Student: The target is the chromosome partitioning protein ParA from Gammaproteobacteria.

Target sequence: MSKRFPAEHSAIYTGTVRHRRLGRVLHHFRYRVFMMYLDLDELQDVVSRSPLWSASGPALAWFRRRDYLDPETPSLDEAVRQRVFAASGERPTGPIRVLTNLRYFGYLINPITCYYVFDDQEHLRFIVAEVTNTPWDESTPYVIPCSPGRDVCHHRFAKQLHVSPFMPMDMEYRWHSTTPAETLNLNLQNWRLGRQAFNASLSLQRQEATASNLNRVLLTYPLMTAKVGLGIYWQAMRLWLKRIPIQPHQRPTHATIKHTNQTDKKSDAGMQRQE

Starting minibinder: MTLRDALEELGIPNIDFFENGMTDETYREAMRQLREKRKQRLSEFQRELADVVELQIALAYAFWKAQ

This is the structural model for those sequences.
Amino acid sequence: MSKRFPAEHSAIYTGTVRHRRLGRVLHHFRYRVFMMYLDLDELQDVVSRSPLWSASGPALAWFRRRDYLDPETPSLDEAVRQRVFAASGERPTGPIRVLTNLRYFGYLINPITCYYVFDDQEHLRFIVAEVTNTPWDESTPYVIPCSPGRDVCHHRFAKQLHVSPFMPMDMEYRWHSTTPAETLNLNLQNWRLGRQAFNASLSLQRQEATASNLNRVLLTYPLMTAKVGLGIYWQAMRLWLKRIPIQPHQRPTHATIKHTNQTDKKSDAGMQRQE
Amino acid sequence: MTLRDALEELGIPNIDFFENGMTDETYREAMRQLREKRKQRLSEFQRELADVVELQIALAYAFWKAQ
């Protein structure tokens, strides 16, 4: 009977992350996850359904603009469109819907953010993929082109190499994704010399973004919510209980010292007074 | 929580890509250190964090290679 409500594109997606590395030793893992799929035009209305969620200020679940693409541009919508135009020369005018995680309990643990860029006929034209929270300054988003009218976006990419006609590609990544619907599937494979070196997949099911479901996911998925907070608190308490001197583990010695020393030597020239 | 904070929580020393950027070598070393850490007895939280961190590094490497 909920079909009488206005059609809504935003949703909660829940499911499983799977990762396999294929090499000398097979390595794999699997974990449960939820991700928010938010139409940027619906975002404020959706998150305001629960007092625990907000897009306008701090909350237990906080959509904070500066956690996402190009924070110097105030509108996330515009930032995404600018990146698509810069990469492709096209600027689709349809909706933008983001698959991501918000800042839960003050912490953002977000392995990937995907911006789904649609044309005005609701065909998926691009996906902008970004890894956030990296320690280097250039988190370069990658723009993935999608063929209109197809349910699956398939894209291959590799470093451009002209090195050998006998081995035309050093390594290749293959992206496969579905347009979000009742299910959401995303797969990234790495191929080296005809062998699959790695496989990562996300398999999700849609849930309605009701106030009840918004509150429920904060309690059900503790890795992304309470476990991070409790883990950090537990570590702080453990270090406090071990006030007796113990081998320091947090201090990087060689790499930090080498770069700091080089910078200090060059900055000694700055002892000249400005005039 | 940044990726650096997560790696410090796992007790893994700073990885070269924090200073030298993402390269093939720094990626391989990061993955090697994660593999060595997983040989130790990890709490459930540490294992889940390591899984997310490993995926995050692999995706960052993939997009770096695409540049």
């Amino acid at each position: 009977m909920s079909k009488r409500f206005p059609a809504e594109h935003s949703a909660i997606y829940t499911g499983t992350v799977r990762h396999r590395r294929l090499g000398r030793v097979l390595h794999h893992f699997r974990y449960r996850v939820f991700m928010m799929y938010l139409d940027l035009d619906e975002l404020q209305d959706v998150v305001s359904r629960s007092p625990l969620w907000s897009a306008s200020g701090p909350a237990l679940a906080w959509f904070r603009r500066r956690d996402y693409l190009d924070p110097e541009t105030p509108s996330l919508d515009e930032a995404v469109r600018q990146r698509v135009f810069a990469a492709s020369g096209e600027r689709p005018t349809g909706p933008i819907r983001v698959l991501t995680n918000l800042r839960y309990f003050g912490y953002l643990i977000n392995p990937i953010t995907c911006y789904y860029v649609f044309d005005d006929q609701e065909h998926l034209r691009f996906i902008v993929a970004e890894v956030t929270n990296t320690p280097w300054d250039e988190s370069t988003p990658y723009v993935i082109p999608c063929s209109p009218g197809r349910d699956v976006c398939h894209h291959r990419f590799a470093k451009q190499l002209h090195v050998s006609p006998f081995m035309p590609m050093d390594m290749e990544y293959r992206w496969h994704s579905t347009t979000p619907a009742e299910t959401l599937n995303l797969n990234l494979q790495n191929w080296r010399l005809g062998r699959q070196a790695f496989n990562a997949s996300l398999s999700l099911q849609r849930q309605e973004a009701t106030a009840s479901n918004l509150n429920r996911v904060l309690l059900t998925y503790p890795l992304m919510t309470a476990k991070v907070g409790l883990g950090i608190y537990w570590q702080a308490m453990r270090l406090w209980l071990k006030r007796i001197p113990i081998q320091p583990h947090q201090r990087p010695t060689h790499a930090t010292i080498k770069h700091t020393n080089q910078t200090d030597k060059k900055s000694d020239a700055g002892m000249q007074r400005q005039e | 929580m940044t990726l650096r904070d997560a790696l410090e929580e796992l007790g893994i020393p700073n990885i070269d890509f924090f200073e030298n950027g993402m390269t093939d070598e720094t990626y391989r070393e990061a993955m090697r250190q994660l593999r060595e850490k997983r040989k130790q007895r990890l709490s459930e939280f540490q294992r889940e964090l390591a899984d997310v961190v490993e995926l995050q590094i692999a995706l960052a490497y993939a997009f770096w290679k695409a540049q």

Tutor: All structures and effects here come from comparing computed predictions, not from measurements.

Student: What's the verdict on F63E?

Tutor: Unfavourable, with far weaker predicted binding. F63, in the binder's third helix, sits among target I112, A129, V131, Y142, F157 and W175. With glutamate, no reliable binding pose emerges, probably because a charge suits this largely hydrophobic pocket poorly.

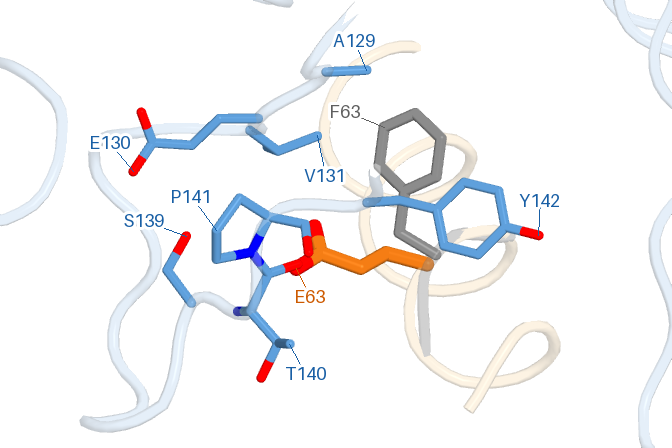
F63E overlaid on the parent pose near target A129, V131 and Y142, with the old side chain gray, the new one orange and target residues blue. Only one of the repeated predictions is pictured each time, with dashes for its possible hydrogen bonds; some don't hold up in repeat predictions, and the text doesn't count them.

Student: Does Q40G make this a better binder?

Tutor: Yes, it is predicted to. Neither residue at this loop position makes lasting contact with the target, so contacts don't explain the gain. Glycine may ease the turn before the third helix. This mutant becomes the parent sequence.

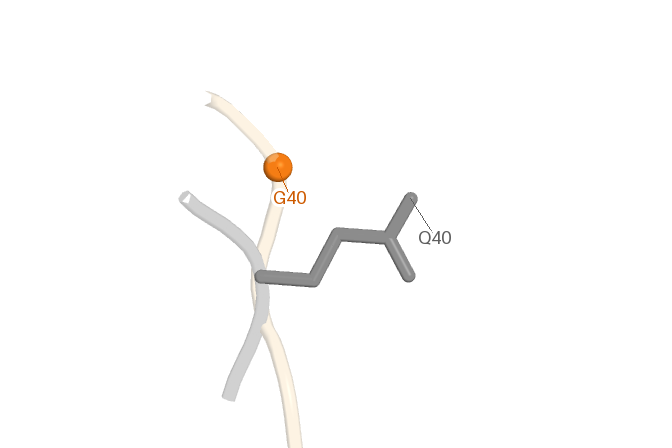
Q40G, with no target residue close enough to show.

Student: Could R38M+A60V+Q67H boost predicted affinity?

Tutor: No, predicted affinity falls sharply, and the placement becomes uncertain. In the parent, R38 rests against target H27, A60 against target V131 and W136, and Q67 hydrogen-bonds to the backbone of target P141. Valine might crowd alanine's spot, but any of these changes could be responsible.

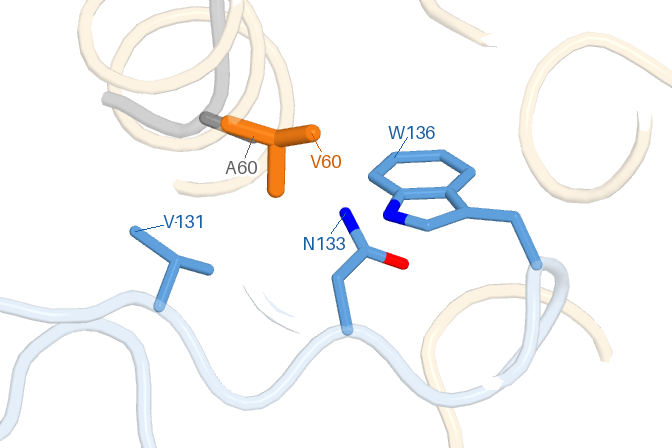
A60V overlaid on the parent pose, beside target V131, N133 and W136.

Student: What's the verdict on D51S+A58L?

Tutor: Unfavourable: modelled binding weakens. Both lie in the third helix. Serine keeps aspartate's contact with target F29 but loses Y31, while leucine touches target F198 as alanine does. Binder E54 also loses its hydrogen bond to target H27, and binder R35 approaches the like-charged target R21. This mutant can't separate the two changes.

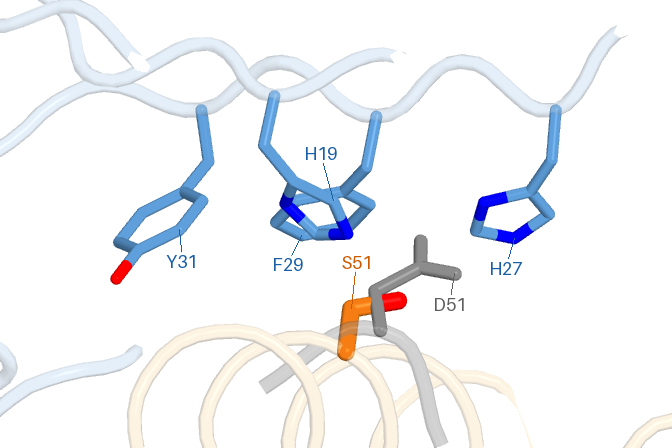
D51S with target H19, H27, F29 and Y31.

Student: Does F63E improve the parent that carries G40?

Tutor: No, it is predicted to bind far worse, again without a dependable pose. The phenylalanine fills the same pocket, here also touching target E130, and the altered loop evidently can't compensate for replacing it.

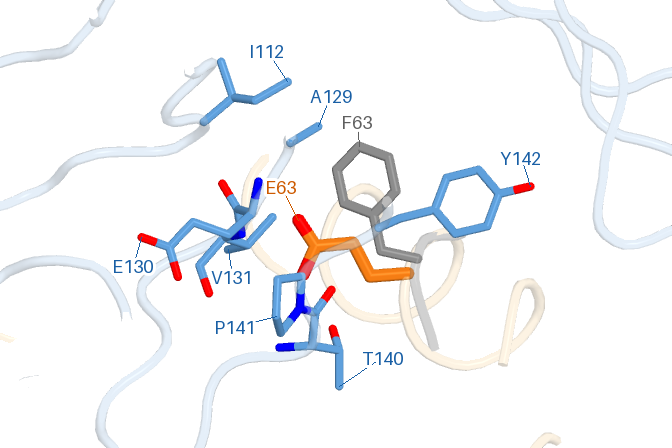
F63E overlaid on the parent pose, near target I112, V131 and Y142.

Student: Could L3F+Y61F+W64Y strengthen modelled binding?

Tutor: No, it is expected to weaken binding greatly. In the first helix, L3 touches target P135, whereas phenylalanine also reaches T134 and W136. Position 61 only grazes target Y173 either way, and position 64 loses its faint contact with target T140. The binder shifts, perhaps to accommodate the larger ring at 3, though no change is isolated.

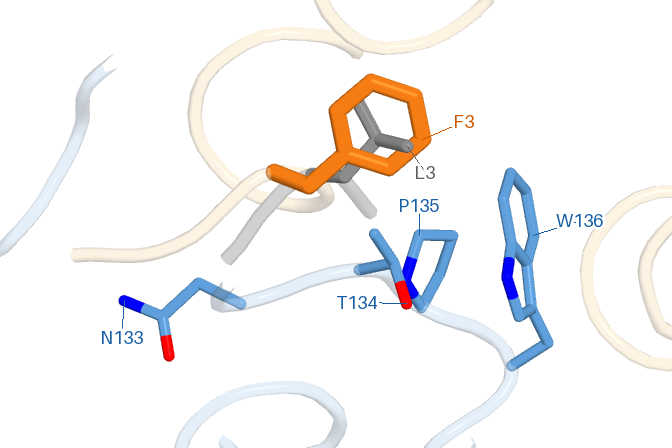
L3F beside target N133, T134, P135 and W136.

Student: What's the verdict on A62R+F63I+K65R?

Tutor: Strongly unfavourable in the prediction, with no trustworthy pose. In the parent, A62 lies against target Y173, F63 fills its pocket, and K65 hydrogen-bonds to target Q160. Arginine may be too bulky at 62, and isoleucine, although hydrophobic, may not replace the ring at 63.

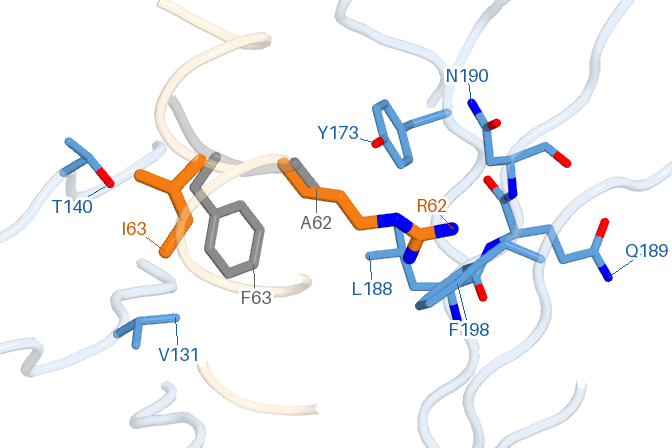
F63I and A62R overlaid on the parent pose, near target V131, Y173 and F198.

Student: Does A6S+F45L+A58L make a better binder?

Tutor: Yes, by the prediction, and it becomes the parent sequence. S6 brushes target Y107 and V228, where alanine has no stable contact. Position 45, in the third helix, moves from target V228 and G231 to K227 and V228, and L58 stays on target F198.

The binder repositions: its L10 meets target I232 and its L55 meets target F29, while its F18 and M22 leave target P135 and W136. No single change earns the credit, but A58L is tolerable here, which casts suspicion on D51S earlier.

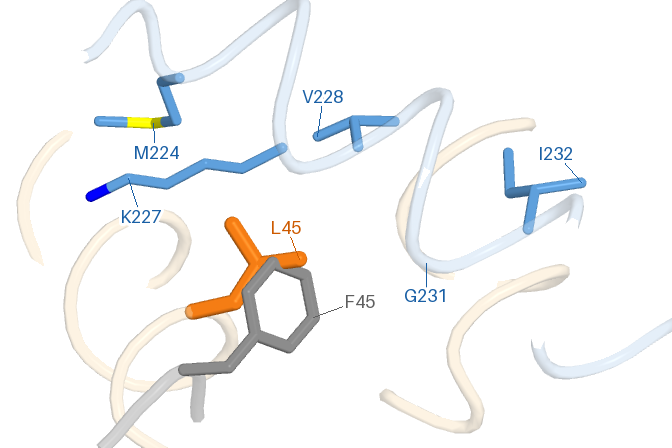
F45L beside target M224, K227, V228, G231 and I232.

Student: Could E48D+L59F+F63R raise computed affinity?

Tutor: No, expected affinity drops steeply, and the pose is unresolved. The parent's E48 touches target M224 and forms a salt bridge with K227, which shorter aspartate may struggle to reach. L59 lies against target I112, where a ring could crowd, and F63R again brings charge to the hydrophobic pocket.

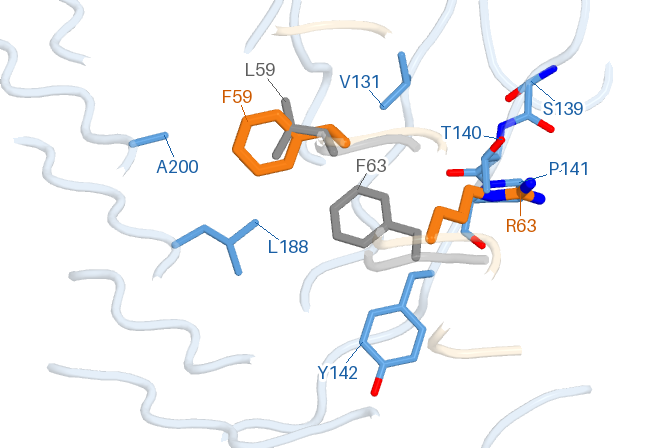
F63R and L59F overlaid on the parent pose, near target V131, Y142 and L188.

Student: What's the verdict on L49D+Y61F+A62S?

Tutor: Unfavourable, with much weaker modelled binding and no convincing placement. In the parent's third helix, L49 covers target M224 and V228, A62 meets target F157 and Y173, and Y61 only skims Y173. Putting charged or polar groups against those nonpolar surfaces is a plausible cause.

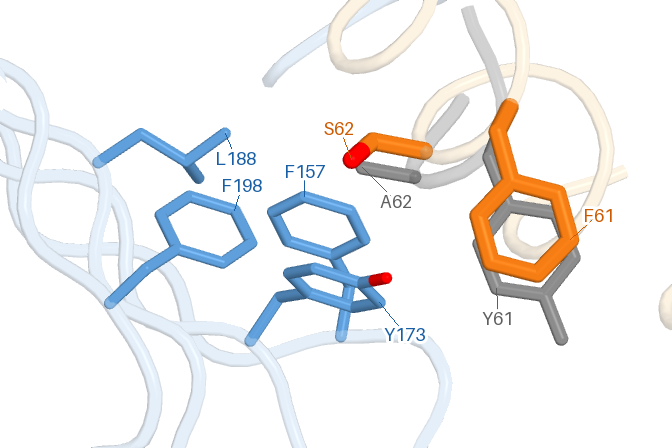
A62S and Y61F overlaid on the parent pose, near target F157, Y173 and F198.

Student: Does E19D+A50I improve the binder?

Tutor: Yes, predicted binding improves, so this becomes the parent sequence. Neither loop position 19 nor helix position 50 holds a contact with the target, before or after. The effect may be indirect: binder F17 gains contact with target P135, and binder Q56 hydrogen-bonds to the backbone of target N133.

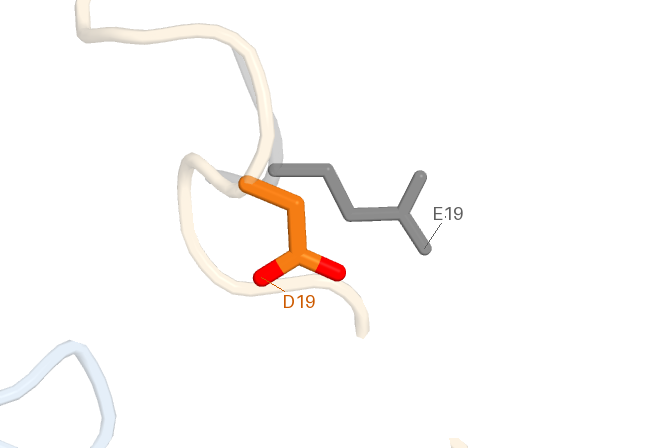
E19D, with no target residue near enough to draw.

Student: Could L49E+D51N boost predicted binding?

Tutor: No, it is predicted to reduce binding greatly. Glutamate gives up leucine's contacts with target M224 and V228 and just grazes L223, while N51 stays on target F29. The binder shifts, its E9 and L10 losing contacts on the same target helix. Both mutants with an acid at 49 fare badly, suggesting a need for a hydrophobic residue, though both carry other changes.

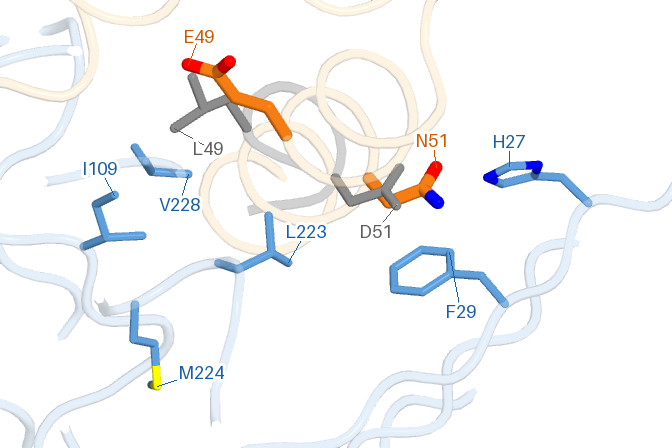
L49E and D51N near target F29, L223, M224 and V228.

Student: What's the verdict on R4M?

Tutor: Unfavourable: computed binding is weaker. R4, in the first helix, touches target P135 and hydrogen-bonds to its backbone. Methionine keeps the contact but can't donate that bond. The binder shifts and its L3 and L7 leave P135, suggesting that the bond helps position this helix.

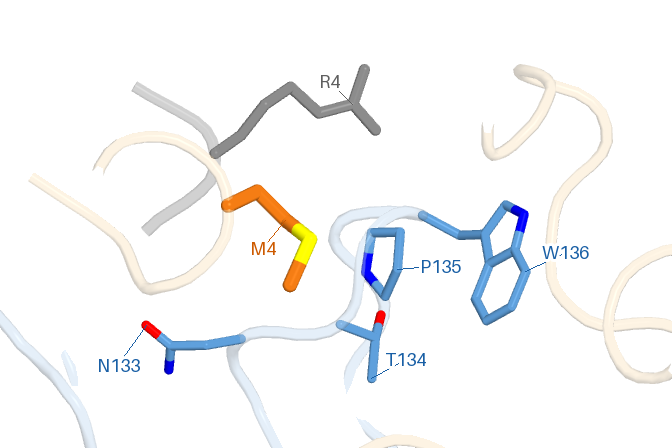
R4M beside target N133, T134, P135 and W136.

Student: Does E9D+K65M make a better binder?

Tutor: No, the prediction is about the same, and the parent stays. D9 touches target I232 as glutamate does. M65 keeps lysine's contact with target Y173 and adds K159 and M171. Losses elsewhere, including binder Q56's hydrogen bond to target N133, may offset that.

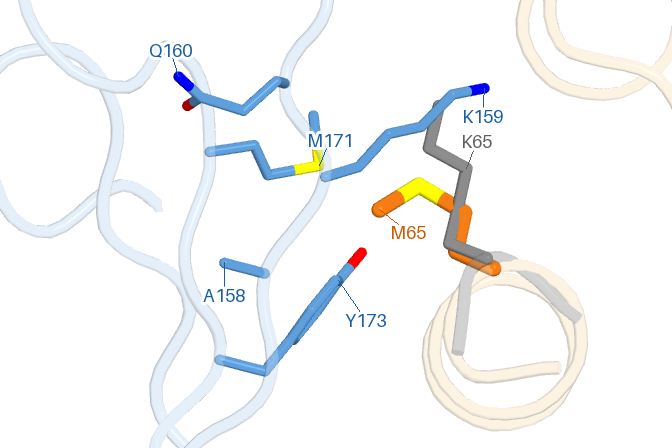
K65M near target K159, Q160, M171 and Y173.

Student: Which design is best overall?

Tutor: The one carrying A6S+E19D+Q40G+F45L+A50I+A58L, predicted to bind far better than the start, with a confidently modelled interface.

Final sequence: MTLRDSLEELGIPNIDFFDNGMTDETYREAMRQLREKRKGRLSELQRELIDVVELQILLAYAFWKAQ

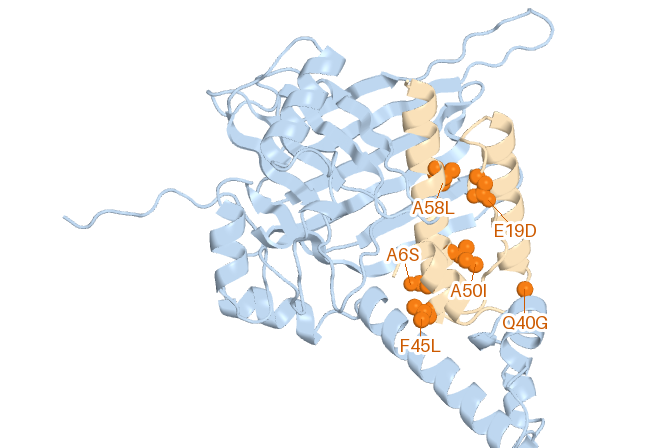
The final complex, with the target pale blue, the binder pale orange and changed side chains as orange spheres.

Student: What does this target want from a binder?

Tutor: The predictions favor a long helix with a hydrophobic face. Binder F63 belongs among target A129, V131, Y142 and F157, with leucines at 45 and 49 along the target helix bearing V228, L59 on target I112, and L58 on target F198. Small alanines at 60 and 62 seem to fit, though that evidence comes from combined changes.

They also favor polar anchors: binder R4 bonding to the backbone of target P135, Q56 to the backbones of target N110 and N133, and E48 pairing with target K227. Positions away from the interface matter too, as G40 shows, while 9 and 65 appear tolerant. The predictions argue against charge at 63 or 49, extra bulk at 60 or 62, and losing the hydrogen-bond donor at 4.